The starting design is an 86-residue helical minibinder that lays its second and third helices against ribosomal protein eS27 from Thermoplasma volcanium.

Target: MSEVKFVKPKNVSGHFLKIKCKDCGNVQVVFARPSSVVTCNICGATIAKPTGGVLETSGEVIESL

Starting binder: SPEDEAFARRVDAIIDELAGDIRYLRRQGKDVTIAAQALQQFKANFKDFKKMSPAKKAEKKEDLNIMADFIRKQIAKAAAAPPLGG

Predicted starting complex, target first:
């Protein structure tokens, strides 16, 4: 049984974010306000969830674009 | 609504335009990574548009306009930059 935590990033300053996937390390551009679940392009892991506003992410936000 | 259908057709045209621009720049050896991944997000955010409530559609129209502007800026940046590996 795996436990993956999704949290809202603090101090989001842009509309797009670079998020590092926790499972494989891939860095991917993600819209800050997604309409649906966002998965890693490489490994398929869920890296962001929609909230009706700013996303919640299981990855590391490394840059705001 | 007719306005929503017209907007959706415009988004389809925008996707084709931006995809074509990205494809062209990629063939020219430009780094289009940010633009391509942002377009992927644009498409994903549009996918369920027709099923959204009227309030949600209004909010998403604004998001899609913001994303399109961002992608166009990234395309312009990529076009001005030197080719990858050079």

At the center, binder Ala38, Met67 and Phe70 gather around target Phe16, with Met67 also reaching target Phe31. Along helix 2, Ile34, Gln37 and Gln41 follow the target strand from Gln28 to Phe31. A more polar patch lies alongside, where binder Asn45, Glu59, Lys60 and Asp63 meet the target's Arg33 to Ser35 loop. All structures here are predicted, and designs are ranked by a computational score, not by experiment.

## Trial 1: N45H

Binder Asn45, on helix 2, packs on target Pro34 and hydrogen bonds to both the backbone and side chain of Ser35. N45H puts a ring there.

Histidine adds packing on target Phe31 and Ser35 but drops the backbone bond, and binder Gln37, Gln40 and Gln41 lose contacts. The design ranked worse, perhaps because the ring unsettles helix 2 in this setting.

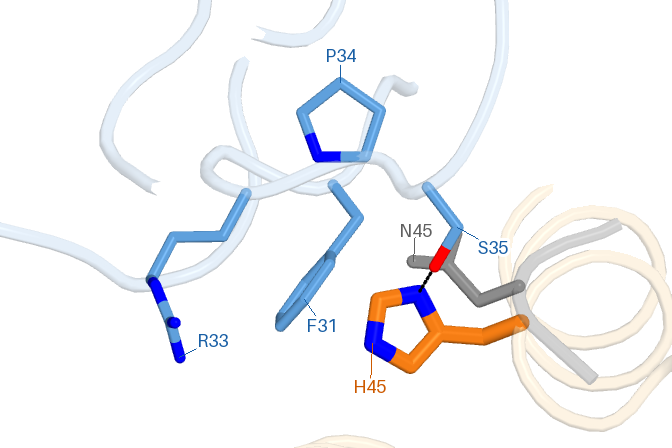
N45H beside target Phe31, Arg33, Pro34 and Ser35; in all close-ups the old side chain is gray, the new one orange and target residues blue. Only one of the repeated predictions is pictured each time, with dashes for its possible hydrogen bonds; the text goes by what most predictions agree on, which may be fewer bonds.

## Trial 2: F70Y

Phe70, on binder helix 3, rests on target Phe16 and Leu65. F70Y adds a hydroxyl to its tip.

Tyrosine keeps Phe16 but loses Leu65, and contacts along helix 2 rearrange. This ranked far worse. A hydroxyl is costly to bury without a partner, which may explain the poor fit to this greasy patch.

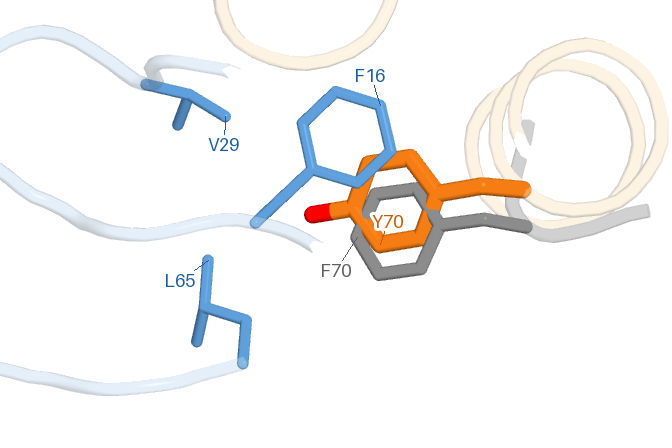
F70Y with target Phe16, Val29 and Leu65.

## Trial 3: Q41A

Binder Gln41 packs on target Val30 and hydrogen bonds to the Phe31 backbone. Q41A trims it to a methyl group.

Alanine gives up both interactions and only grazes target Phe16 and Phe31, yet it ranked better and became the running best. The contacts don't explain this; possibly a small residue lets the helix sit more comfortably against the strand.

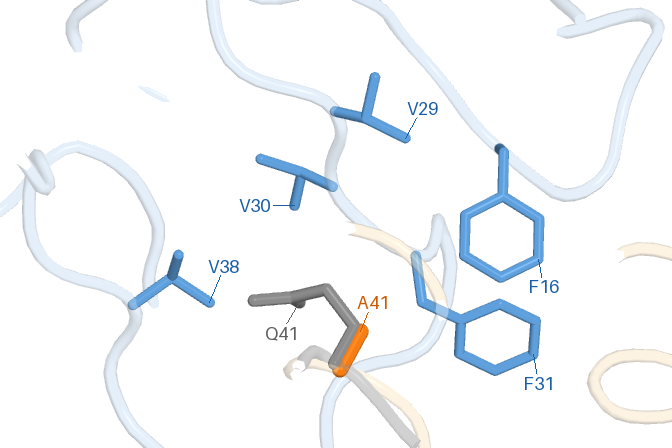
Q41A with target Phe16, Val29, Val30, Phe31 and Val38.

## Trial 4: D48N

D48N removes a negative charge farther along binder helix 2, where Asp48 has no steady target contact.

Asparagine finds no partner either. The design ranked about the same, and the edit was not kept.

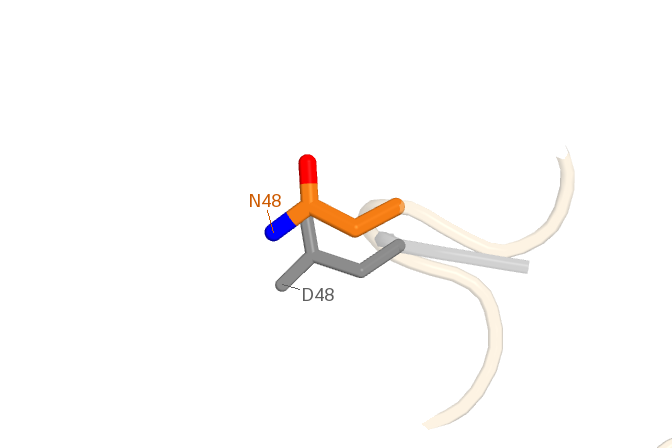
D48N, with no target residue close enough to draw.

## Trial 5: K60R

Lys60, on binder helix 3, hydrogen bonds to target Ser35 and the Arg33 backbone. K60R spreads its charge over a broader group.

Arginine keeps the backbone bond and packs on Ser35 instead of bonding to it. This modest exchange ranked about the same, so lysine stayed.

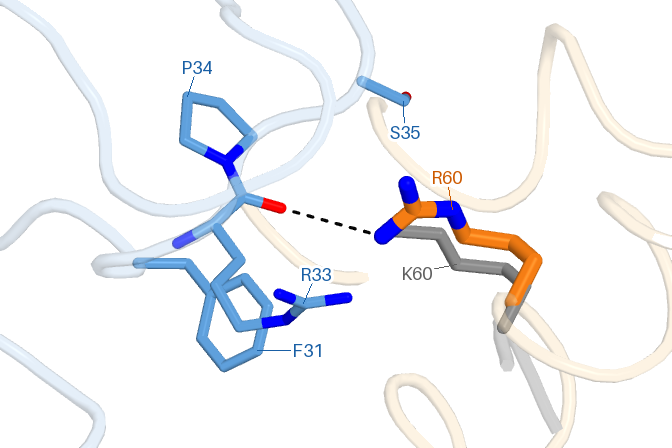
K60R with target Phe31, Arg33, Pro34 and Ser35.

## Trial 6: A38V, A41I, F70L

Three binder residues facing target Phe16 change together: A38V and A41I add branched bulk, while F70L removes an aromatic ring.

No confident pose emerged, and the design ranked far worse. All three remain hydrophobic, so shape is a plausible cause, though no single edit can be blamed.

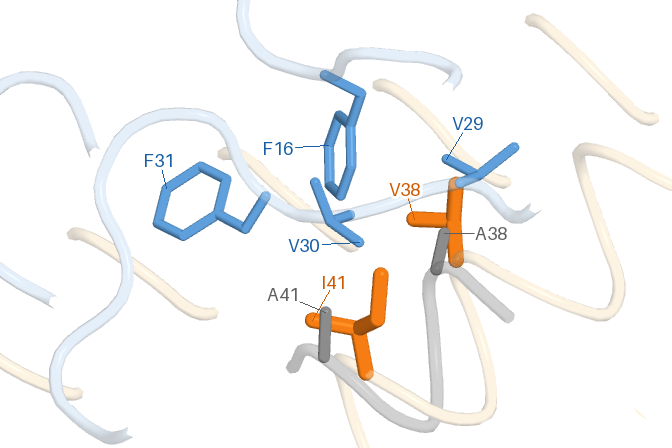
A41I and A38V with target Phe16, Val29, Val30 and Phe31.

## Trial 7: N45E

In the running best, binder Asn45 still hydrogen bonds to target Ser35. N45E lengthens the side chain and makes it acidic.

Glutamate keeps the backbone and side-chain bonds while packing on target Phe31 and Pro34, although binder Lys60 loses its bond to Ser35. It ranked better and was kept. The extra methylene probably supplies packing while the carboxylate accepts hydrogen bonds from the loop.

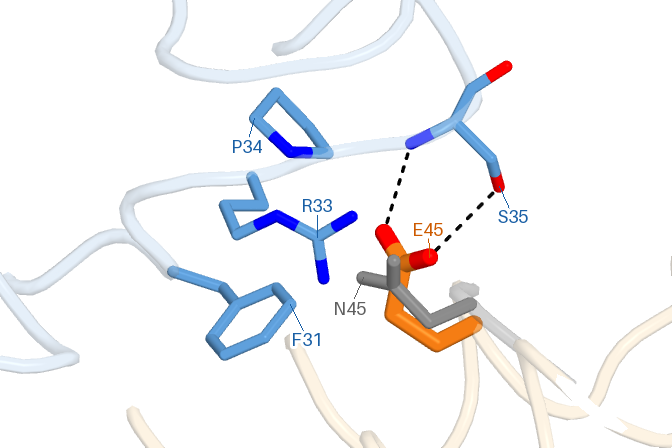
N45E with target Phe31, Arg33, Pro34 and Ser35.

## Trial 8: E45H

E45H returns histidine to this binder position, now with Ala41 one turn away.

The ring retains the packing and the bond to target Ser35's side chain, but not to its backbone. Binder Lys60 regains Ser35, while Asp63 loses its salt bridge to target Arg33. The ranking was about the same, and glutamate stayed. The backbone bond therefore looks dispensable, and histidine's earlier penalty may have depended on having Gln41 nearby.

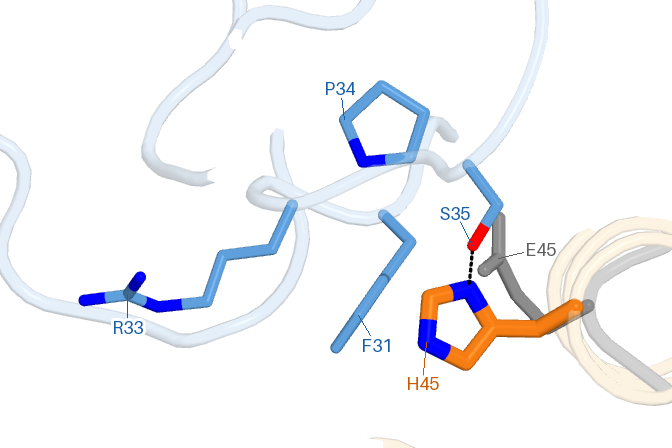
E45H with target Phe31, Arg33, Pro34 and Ser35.

## Trial 9: I66Q

Ile66, on binder helix 3, packs against target His15. I66Q offers that loop residue a polar neighbor.

Glutamine preserves the packing and adds a hydrogen bond, but ranked about the same and was not kept. The new bond may merely replace one to water.

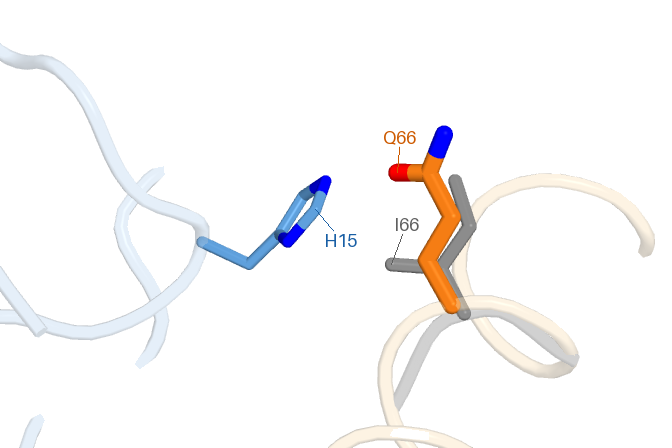
I66Q with target His15.

## Trial 10: D63Y, M67Y, F70M

These edits remodel the face of binder helix 3. D63Y removes the acid paired with target Arg33, M67Y puts a rigid ring against target Phe16 and Phe31, and F70M swaps a ring for a flexible chain.

The design had no confident pose and ranked far worse. Crowding and lost charge pairing could both contribute, but cannot be separated here.

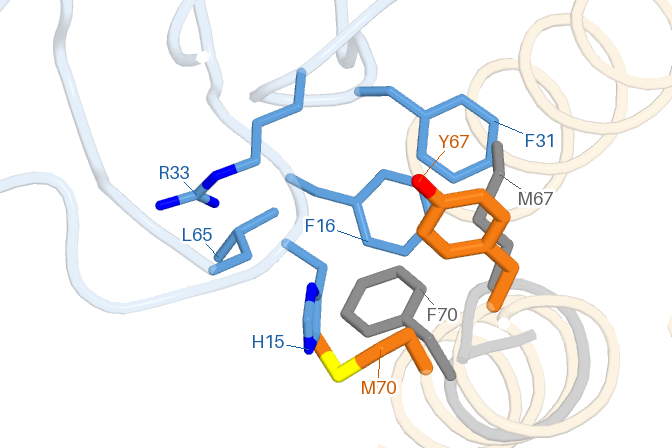
M67Y and F70M with target His15, Phe16, Phe31, Arg33 and Leu65.

## Trial 11: D21R, A41Q, A55D

A41Q restores the binder's original glutamine, while D21R on helix 1 and A55D on helix 3 alter charges away from the target.

Gln41 recovers target Val30 and the Phe31 backbone, and binder Asp48 now reaches target Ser35 and Ser36. Even so, the design ranked worse. That agrees with trial 3, although the charge changes could also matter.

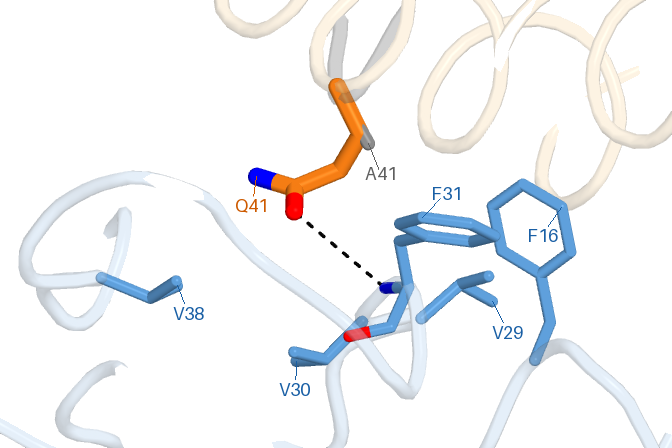
A41Q with target Phe16, Val29, Val30, Phe31 and Val38.

## Trial 12: D4N, A36S, K60R

With Glu45 in place, binder Lys60 barely touches target Ser35. K60R comes back, joined by D4N and A36S at binder positions without steady target contacts.

Arg60 hydrogen bonds to target Ser35 and the Arg33 backbone, despite approaching Arg33's positive charge. Binder Glu45 and Asp48 gain packing on Ser35, and Asp48 bonds to target Ser36. This ranked better and became the running best. Fuller engagement of the loop may help, but the credit belongs to the three edits together.

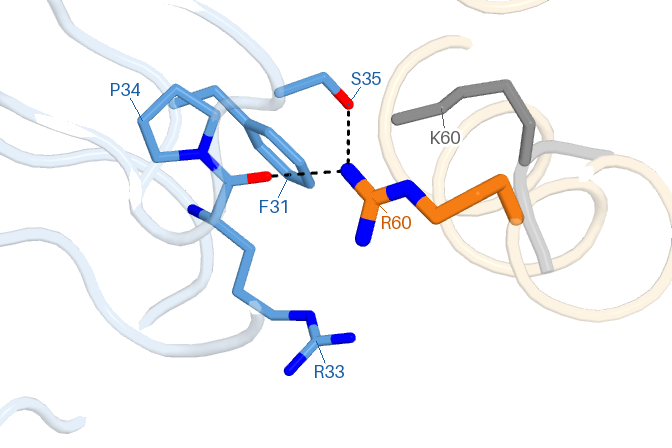
K60R with target Phe31, Arg33, Pro34 and Ser35.

## Trial 13: A41Q, F46L, R72Q

A41Q is now combined with F46L and R72Q, on binder helices 2 and 3, neither at a steady target contact.

Glutamine again bonds to the target strand, but binder Ile34, Gln40 and Glu45 lose target Lys18, Asn41 and Phe31, respectively. The design ranked worse. This fits glutamine displacing its neighbors, though F46L might also disturb the binder's own packing.

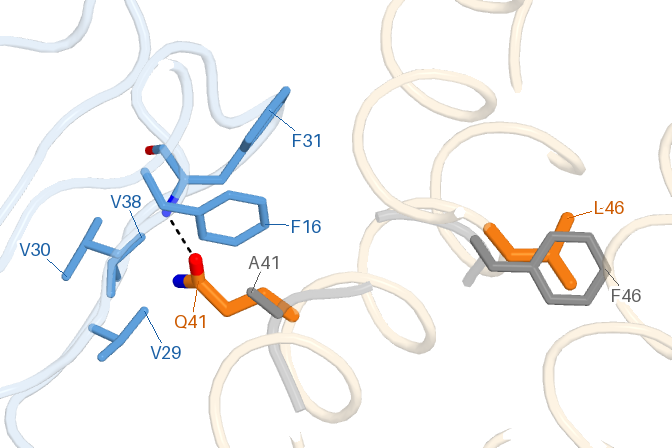
A41Q and F46L with target Phe16, Val29, Val30, Phe31 and Val38.

## Trial 14: R60Q

R60Q replaces the binder's loop-facing arginine with a shorter, neutral side chain.

Glutamine only brushes target Ser35, and binder Ile34 slips off target Val29. The ranking was about the same, so arginine stayed. Relief of charge repulsion may offset the lost hydrogen bonds; either way, arginine alone is unlikely to explain trial 12.

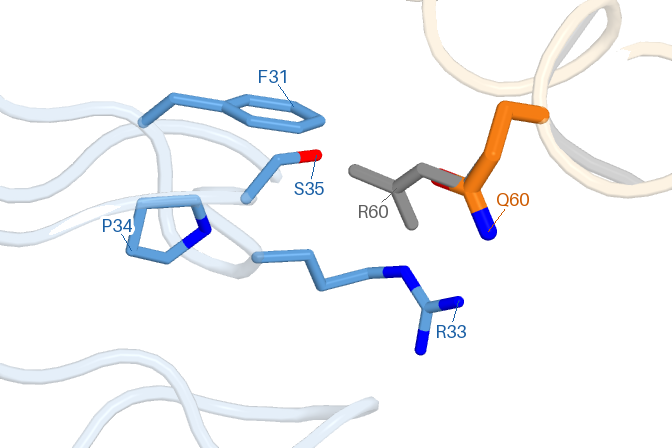
R60Q with target Phe31, Arg33, Pro34 and Ser35.

## Trial 15: A38L, D48Y, R60A

In the binder, A38L adds bulk against target Phe16, D48Y brings a ring to the serine loop, and R60A truncates the arginine.

Leu38 still packs on Phe16, Tyr48 touches both serines without hydrogen bonding, and Ala60 loses contact. Binder Ile34 leaves target Lys18 and Val29, while Gln37 trades its bond to the Val29 backbone for target Asn41. This ranked far worse. Leucine may wedge helix 2 off the strand, but its effect was not isolated.

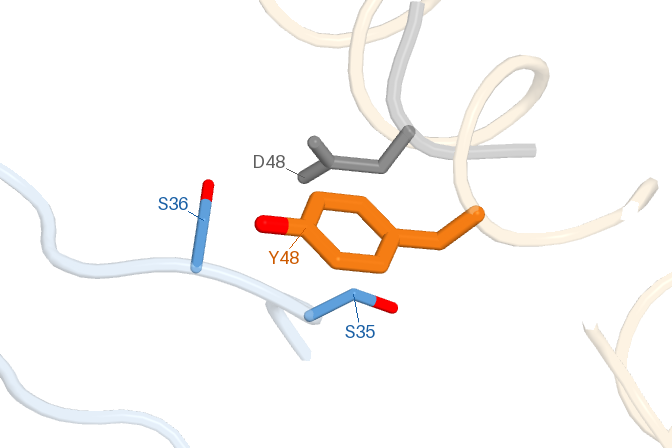
D48Y with target Ser35 and Ser36.

## What the target wants

The best design came from trial 12 and carries D4N, A36S, Q41A, N45E and K60R. It ranked far better than the start, with a confidently predicted interface.

Final binder: SPENEAFARRVDAIIDELAGDIRYLRRQGKDVTIASQALQAFKAEFKDFKKMSPAKKAERKEDLNIMADFIRKQIAKAAAAPPLGG

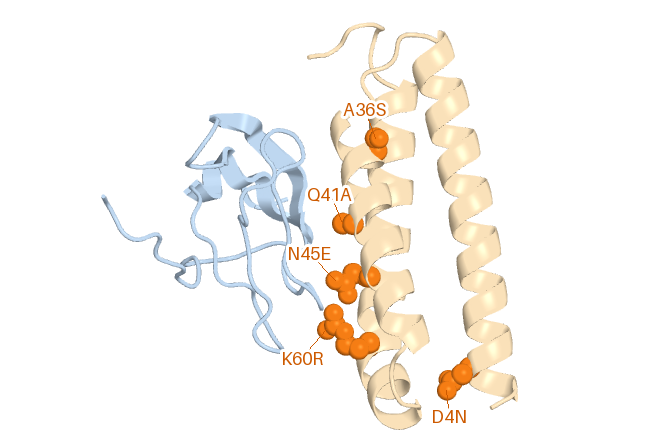
The final complex, with the target pale blue, the binder pale orange and side chains that differ from the start as orange spheres.

The predictions favor a closely fitted hydrophobic center, with binder Ile34, Ala38, Met67 and Phe70 covering target Phe16, Val29, Phe31 and Leu65. Alanine is preferred to glutamine at binder position 41, while Gln37 and Gln40 supply hydrogen bonds to the target's Val29 backbone and Asn41.

At the loop, they favor a residue at binder position 45 that both packs and hydrogen bonds: glutamate or, alongside Ala41, histidine. Binder Asp48 and Asp63 complement target Ser36 and Arg33, while positions 60 and 66 tolerate some variation.

Avoid tyrosine at binder position 70, and be wary of extra bulk at 38, 41, 63 and 67, though that evidence comes mostly from combined edits. An added hydrogen bond appears to count for less than keeping both helices well seated.